Mutations in a nanobody designed against mitomycin biosynthesis 6-O-methyltransferase

Target, mitomycin biosynthesis 6-O-methyltransferase from a termite gut metagenome: MKDELKNMFTEHWKYLTINAACKLDLFDALEIPMTAKELCEKLRLNERNLTTLLKALCSIDFLKYDDNTFSLNEKSALLTEKHPESLKYACMNWSDEHLTAWQNLDYSIKTGKSAFEYLYQGDFFSYLNKFPAKLDDYHKAMYEYARDDYQKLPDLIDFSIHKSIMDVGGGYGAAINAIKTKYPVIECYLFDFRDAFL

Starting nanobody, numbered sequentially along the chain: QVQLVESGGGLVQPGGSLRLSCAASRSLYSIIVVGWYRQAPGKERESVASHSYSEGTDYADSVKGRFTISRDNAKNTVYLQMNSLKPEDTAVYYCTTYRPALDEESWGQGTQVTVSS

Structure prediction before any mutation:
């Protein structure tokens, strides 16, 4: 029981390790198995520092290590940009401002107020509007989530759904509302992530 | 594919200063190499400045001590501060990014800088 509890205290480090690898394009660099030296030269990183990250990723089963080379497994392959089922932006979406807001959950419980709004002087979407590149990354993350639900519901493949999404230009509000109107199950999934921060 | 939009160019007297800005369409993570190139009329495009967190900054000899590259990752913007401008600095200036993992290079459309006496 105490060992299980102690392990829980550090589970968030697994996400942070994976997220750092995404921000460094580490998984994208591993199209073929590579040594730590080859990777550090490709990514222009310090070999000792990179080796520390590589070992951490192996310890949480996000890389394979064999014959002095590192390679992707099924999980880390999903964190490459060119994978058709990529979740790279979905992964990175939960870092930075979101993570800082979560670290202030005690404020939200104590006051009944949003920690994000306290820290950043406005709601999440007002914040994103100030930073177009962050908004674009958020849209990519939402697309990755919606794409997976879209594939699990064959009804979503009809031309009227695809045309509606394309005509709106892929923005979060209009595209998501069209999907939620027709497929309420997707609505519950997409909003669960939001409600955790408000 | 990063879209890059330069601004801040214009006409300036010799000895003057300009600050170029480059807005990126995606987050500029620390691994991304940023840079500035320029092309004067009738000349080949040349590197002016580059920066990455792993390799630091590098400047062309002709601009060392006068130009400073910087970036603000929160705003996804790259800057080039150009001081003590000379007529030889007259060129179109291009912002660039490079992602080593993907061998991916992106270029802006450029902004004109004219230094005239």
């Amino acid at each position: 029981m105490k060992d299980e509890l102690k392990n829980m205290f550090t589970e968030h480090w697994k996400y942070l390790t994976i997220n750092a690898a995404c921000k460094l394009d580490l998984f994208d660099a591993l199209e073929i198995p590579m040594t730590a030296k080859e990777l550090c030269e490709k990514l222009r990183l310090n070999e000792r520092n990179l080796t520390t990250l590589l070992k951490a990723l192996c310890s949480i089963d996000f890389l394979k290590y064999d014959d002095n080379t590192f390679s992707l497994n099924e999980k880390s392959a999903l964190l490459t940009e060119k994978h058709p089922e990529s979740l790279k932006y979905a992964c990175m979406n939960w870092s930075d401002e979101h993570l800082t807001a979560w670290q202030n959950l005690d404020y939200s419980i104590k006051t009944g107020k949003s920690a994000f709004e306290y820290l950043y002087q406005g709601d999440f979407f007002s914040y994103l509007n100030k930073f177009p590149a962050k908004l674009d990354d958020y849209h990519k993350a939402m697309y990755e989530y919606a794409r997976d639900d879209y594939q699990k519901l064959p009804d979503l493949i009809d031309f009227s759904i695809h045309k509606s999404i394309m005509d709106v230009g892929g923005g979060y509000g209009a595209a998501i509302n069209a999907i939620k109107t027709k497929y309420p199950v997707i609505e519950c999934y997409l909003f669960d992530f939001r409600d955790a921060f408000l | 594919q990063v879209q890059l939009v330069e601004s801040g160019g214009g006409l300036v007297q010799p000895g003057g200063s300009l600050r170029l800005s480059c807005a990126a369409s995606r987050s500029l993570y620390s691994i991304i190499v940023v840079g500035w190139y320029r092309q004067a009329p009738g000349k080949e495009r040349e590197s002016v400045a580059s920066h990455s967190y792993s390799e630091g900054t590098d400047y062309a000899d002709s601009v060392k001590g006068r130009f400073t590259i910087s970036r603000d990752n929160a705003k996804n913007t790259v800057y080039l501060q150009m001081n003590s401008l000379k007529p030889e600095d007259t060129a179109v200036y291009y912002c660039t990014t490079y992602r080593p993992a993907l061998d991916e290079e992106s270029w802006g459309q450029g902004t004109q800088v004219t230094v005239s006496s």

All structures and outcomes below were computed, and none was confirmed by experiment.

The predicted outcome of Y98S with P100Q, both in CDR3, was a large loss of binding relative to the starting nanobody, the first parent sequence. Binder Tyr98 had rested against target Arg44, while binder Pro100 only grazed target Lys42, Leu43 and Arg44. The design could not be placed reliably on the target, so its new contacts were unknown.

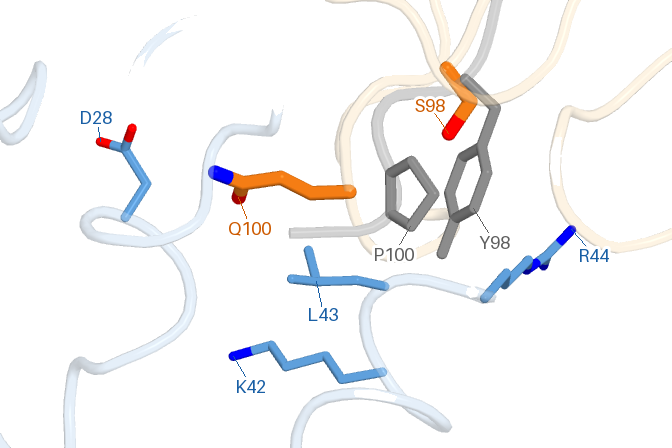
Y98S and P100Q overlaid on the parent pose near target Lys42, Leu43 and Arg44, with old side chains gray, new ones orange and target residues blue. Here and below, any dashes link polar atoms that lie close in one sampled model; the discussion ignores those that don't recur across predictions.

Carrying R99H and P100E, the modelled complex appeared far less stable than that of the parent sequence. Binder Arg99 had formed salt bridges with target Asp25 and Glu81, despite lying near target Lys88. No dependable pose emerged, but trading that positive charge for a mostly neutral histidine and adding an acid next door may have suited these carboxylates poorly.

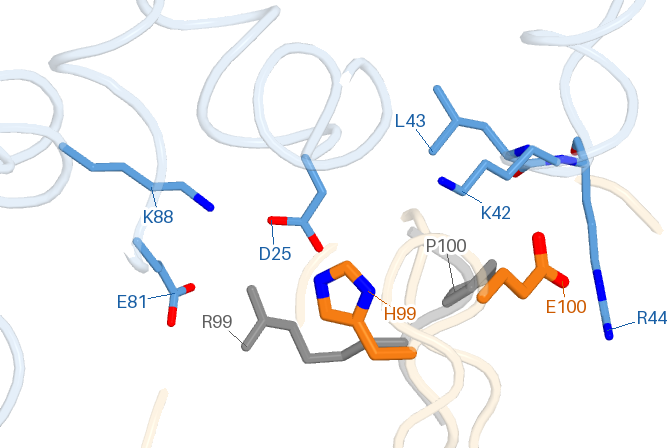
R99H and P100E overlaid on the parent pose near target Asp25, Arg44 and Glu81.

Next to the parent sequence, the P100Y design was predicted to bind about equally well. The tyrosine lay against target Leu43 and Arg44, which proline had only brushed, but binder Tyr98 lost its contact with that arginine. One contact seemed to replace another, and the mutation was not kept.

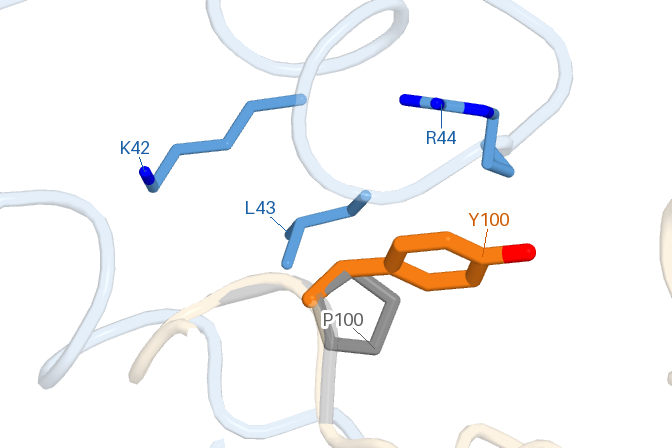
P100Y beside target Lys42, Leu43 and Arg44.

The predicted effect of I31A with L102K was weaker binding. In CDR1, binder Ile31 had nestled against target Leu24, Leu43 and Leu45, whereas alanine held no stable contact. In CDR3, binder Leu102 had touched target Asp28; lysine instead paired with target Glu81, close to the like-charged target Lys88. Several other contacts shifted, and the new salt bridge apparently could not offset the lost hydrophobic packing.

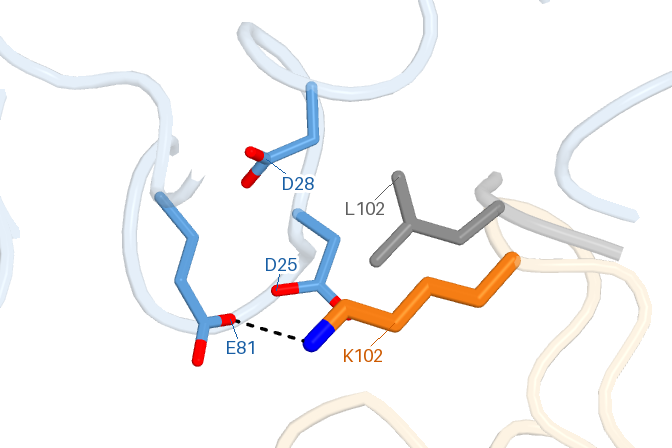
L102K near target Asp25, Asp28 and Glu81.

The computed outcome of Y29I was a large loss of binding. Binder Tyr29, in CDR1, had lain against the helical target residues Lys23 and Met92. The isoleucine design had no trustworthy pose, suggesting that hydrophobicity alone could not substitute for the reach and flat face of the ring.

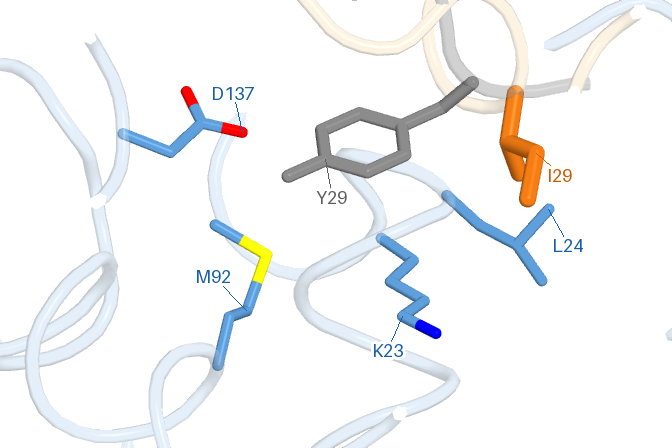
Y29I near target Lys23 and Met92.

With Y29E and I31Q, the predicted complex appeared less stable than the parent's. Binder Glu29 gave up the tyrosine's packing for a salt bridge with target Lys134, while approaching the negative target Asp96. Binder Gln31 still touched target Leu24 and Leu45 but not Leu43. Either polar replacement could have been costly at these previously well-packed positions.

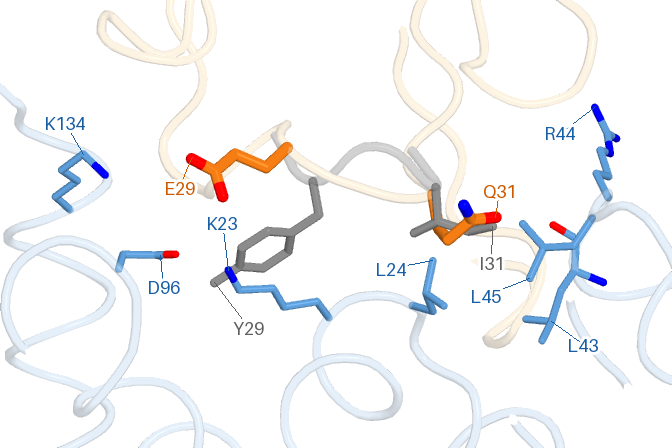
Y29E and I31Q among target Leu24, Leu43, Leu45, Asp96 and Lys134.

Compared with the parent sequence, the design with S54A and A101P was expected to bind far worse. Binder Ser54, in CDR2, had hydrogen-bonded to the backbone of target Arg44, and binder Ala101 had sat against target Asp25, Asp28 and Ala29. Alanine lacks a hydroxyl and proline constrains the backbone, but with no reliable pose, neither explanation could be checked.

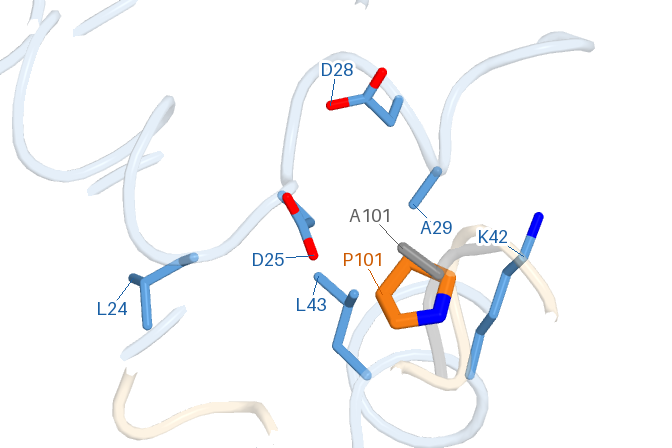
A101P overlaid on the parent pose near target Asp25, Asp28 and Ala29.

The predicted effect of S27R, in CDR1, was stronger binding. Binder Ser27 had hydrogen-bonded to target Asp137. Arginine formed salt bridges with target Asp96 and Asp137 and lay along target Ala133, Lys134 and Asp137, while binder Tyr29 gained a hydrogen bond to that last residue. Reaching both acids with a long, positive side chain probably outweighed the proximity of target Lys23. This design became the parent sequence.

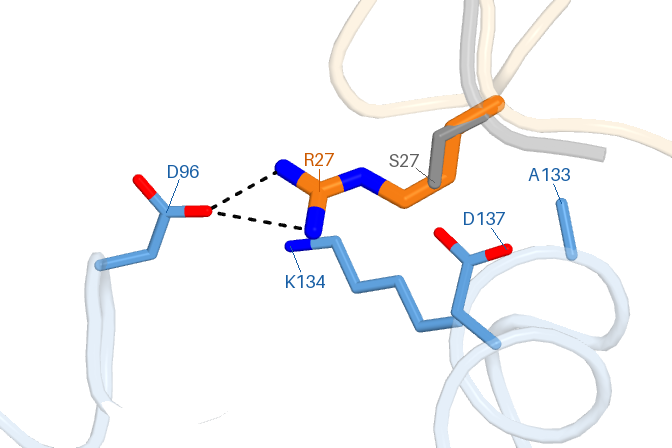
S27R near target Asp96, Ala133, Lys134 and Asp137.

The computed outcome of I31F was a loss of binding. The binder's phenylalanine kept contact with target Leu24 but met target Lys23 and Asp25 instead of Leu43 and Leu45. The rigid ring presumably fitted the leucine cluster less well than the branched isoleucine.

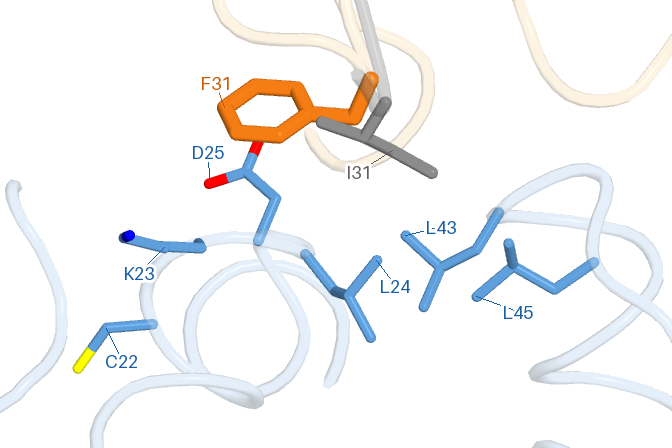
I31F among target Lys23, Leu24, Asp25, Leu43 and Leu45.

Carrying R27A and Y98Q, the modelled complex appeared much less stable than the parent's. Binder Ala27 lost both of the arginine's salt bridges, and binder Gln98 scarcely reached target Arg44, on which tyrosine had rested. A new salt bridge between binder Asp103 and target Lys42 evidently did not compensate.

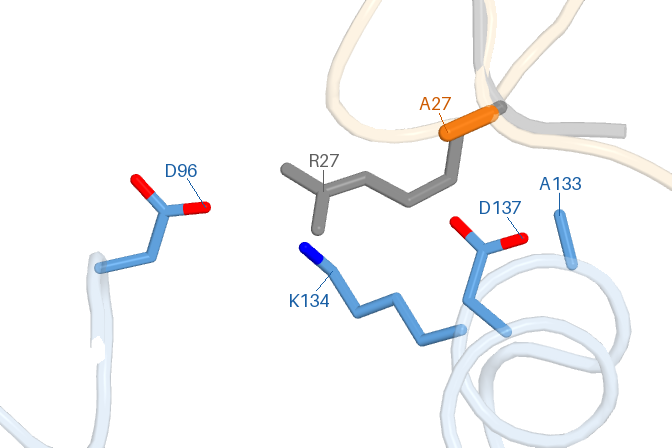
R27A near target Asp96, Ala133, Lys134 and Asp137.

Next to the parent sequence, the design with Y29I and S30T was predicted to bind far worse. Binder Ile29 still touched target Lys23 but lost target Met92 and the hydrogen bond to target Asp137. Binder Thr30, like the serine before it, only skimmed the surface. Given the earlier result for Y29I alone, removal of the tyrosine was the likelier cause.

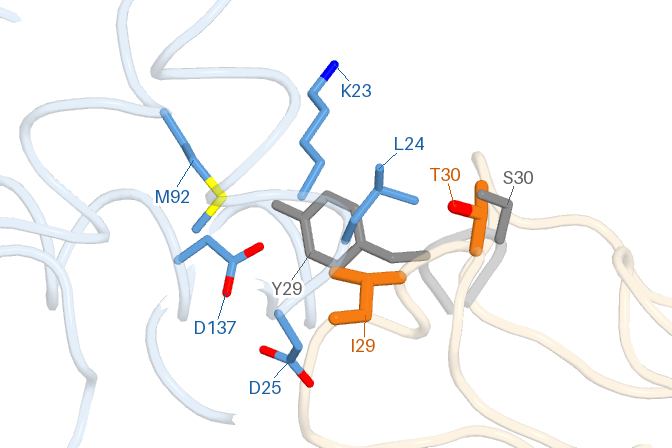
Y29I and S30T near target Lys23, Leu24, Met92 and Asp137.

The expected effect of R27N with Y29K was much weaker binding. Binder Asn27 made only a hydrogen bond to target Asp137. Binder Lys29 took over the salt bridge with target Asp96, but lacked the tyrosine's packing and sat near the positive target Lys23. Moving the charge along CDR1 thus did not seem to replace the arginine and ring together.

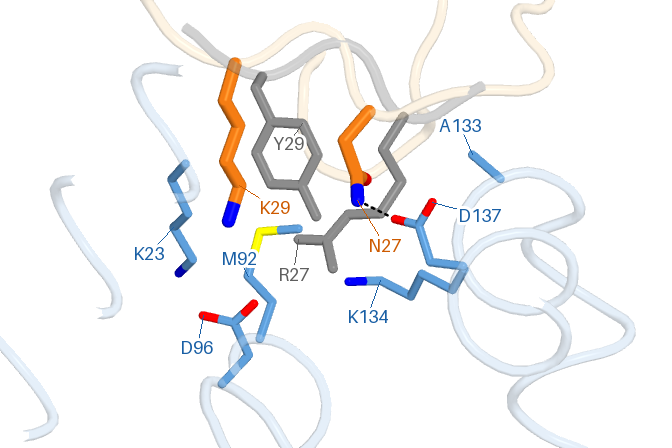
R27N and Y29K near target Lys23, Met92, Asp96 and Asp137.

The computed outcome of I31A alone was a loss of binding. Alanine touched target Leu24 but no longer Leu43 or Leu45, and binder Ala101 lost contact with target Asp28. A methyl group was probably too small to span the three leucines.

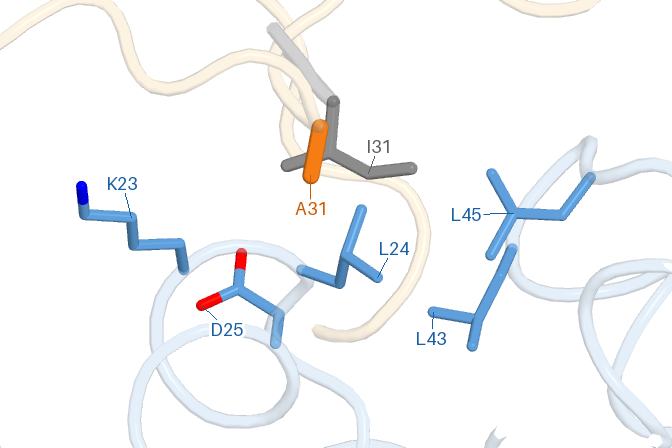
I31A near target Leu24, Leu43 and Leu45.

With Y98H and L102Y, the predicted complex appeared more stable than the parent's. Binder His98 made only marginal contact with target Arg44, where tyrosine had packed. Binder Tyr102 retained the leucine's contact with target Asp28, added a hydrogen bond to it and reached target Lys82. Elsewhere, binder Glu104 formed a salt bridge with that lysine, and binder Val33 and Pro100 settled against target Arg44 and Leu43, respectively. A ring bearing a hydroxyl plausibly suited this charged surface, although neither mutation was tested alone. Both were carried into the new parent sequence.

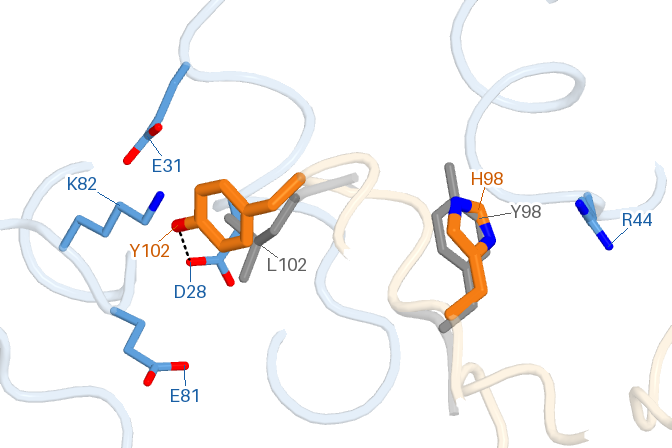
Y98H and L102Y near target Asp28, Arg44 and Lys82.

Compared with this parent sequence, the design with I31S and Y102L was expected to bind far worse. Binder Ser31 hydrogen-bonded to the backbone of target Lys23 but kept only Leu24 of the target's three leucines. Binder Leu102 merely touched target Asp28, and the salt bridge from binder Glu104 to target Lys82 disappeared. Both changes may have contributed.

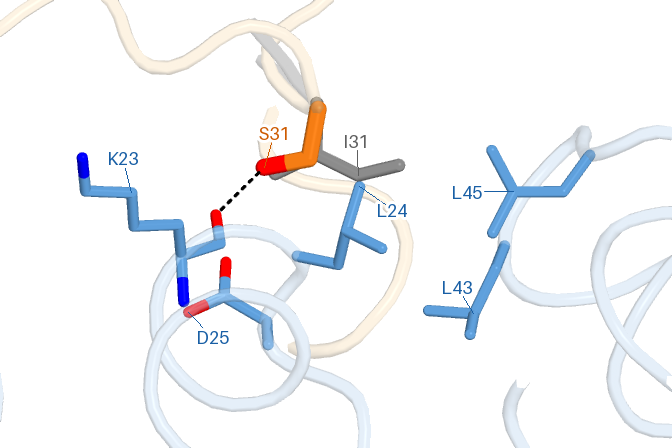
I31S near target Lys23, Leu24, Leu43 and Leu45.

The modelled effect of S54Y with Y102L was much weaker binding. Binder Tyr54 lay against target Arg44, Leu45 and Asn46 but lacked the serine's backbone hydrogen bond. Restoring binder Leu102 again removed the hydrogen bond to target Asp28, and binder Glu104 again parted from target Lys82. The added bulk in CDR2 apparently could not make up for these polar contacts.

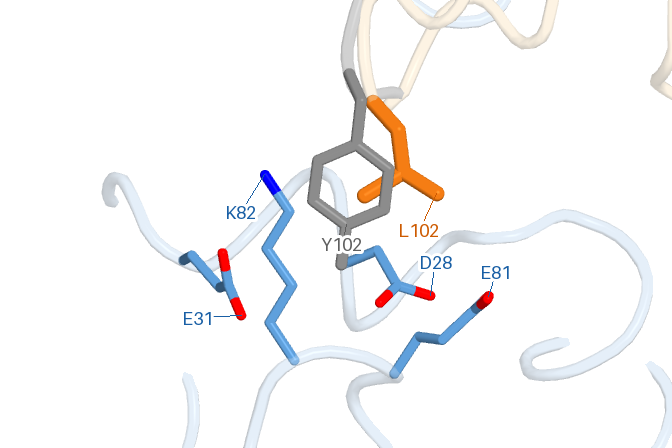
Y102L near target Asp28 and Lys82.

The predicted outcome of V33I, in CDR1, was no real change in binding. Valine and isoleucine both rested on target Arg44, and the extra carbon found no new partner. The parent sequence was retained.

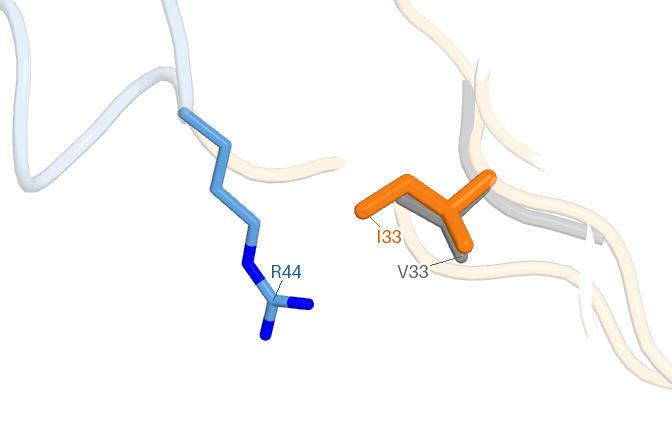
V33I beside target Arg44.

Carrying R27A and I31M, the modelled complex appeared far less stable than the parent's. Binder Ala27 touched target Ala133 but lost the salt bridge with target Asp96. Binder Met31 lay on target Leu24 and Asp25, away from Leu43 and Leu45, and binder Tyr29 lost contact with target Lys23. Both charge pairing and hydrophobic fit probably suffered.

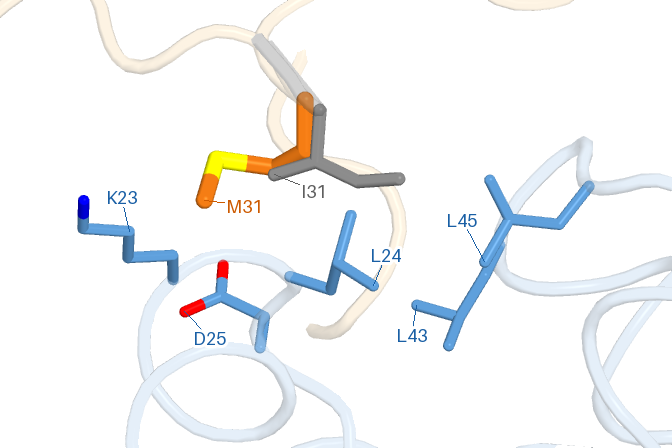
I31M among target Leu24, Asp25, Leu43 and Leu45.

The best design combined S27R, Y98H and L102Y. It was predicted to bind far better than the starting nanobody, with moderate confidence in the modelled interface.

Final nanobody: QVQLVESGGGLVQPGGSLRLSCAASRRLYSIIVVGWYRQAPGKERESVASHSYSEGTDYADSVKGRFTISRDNAKNTVYLQMNSLKPEDTAVYYCTTHRPAYDEESWGQGTQVTVSS

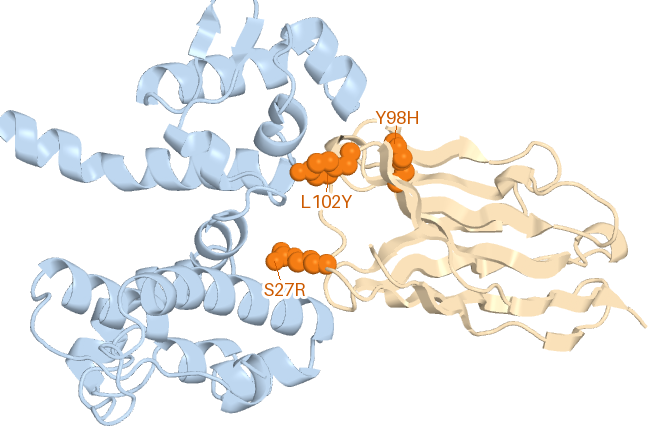
The final complex, with the target pale blue, the binder pale orange and side chains differing from the start as orange spheres.

Overall, the predictions favored a branched hydrophobic anchor flanked by aromatic and charged contacts. In CDR1, they favored isoleucine at binder position 31 against target Leu24, Leu43 and Leu45, tyrosine at 29 against target Lys23 and Met92, and arginine at 27 reaching target Asp96 and Asp137. In CDR3, they favored tyrosine at binder position 102 near target Asp28 and Lys82, a gain seen only alongside His98. They also supported keeping binder Arg99 opposite target Asp25 and Glu81, the small Ala101, and Ser54 at the backbone of target Arg44, although these were changed only in pairs. Binder Arg26 and Glu55 formed salt bridges with target Glu81 and Arg44, respectively, but were never varied.

Binder positions 33 and 100 accepted isoleucine and tyrosine, respectively, without predicted benefit. The changes to avoid were replacing binder Tyr29 or Ile31 and shortening binder Arg27: every design that did so was predicted to bind less well, even when it gained a salt bridge or hydrogen bond.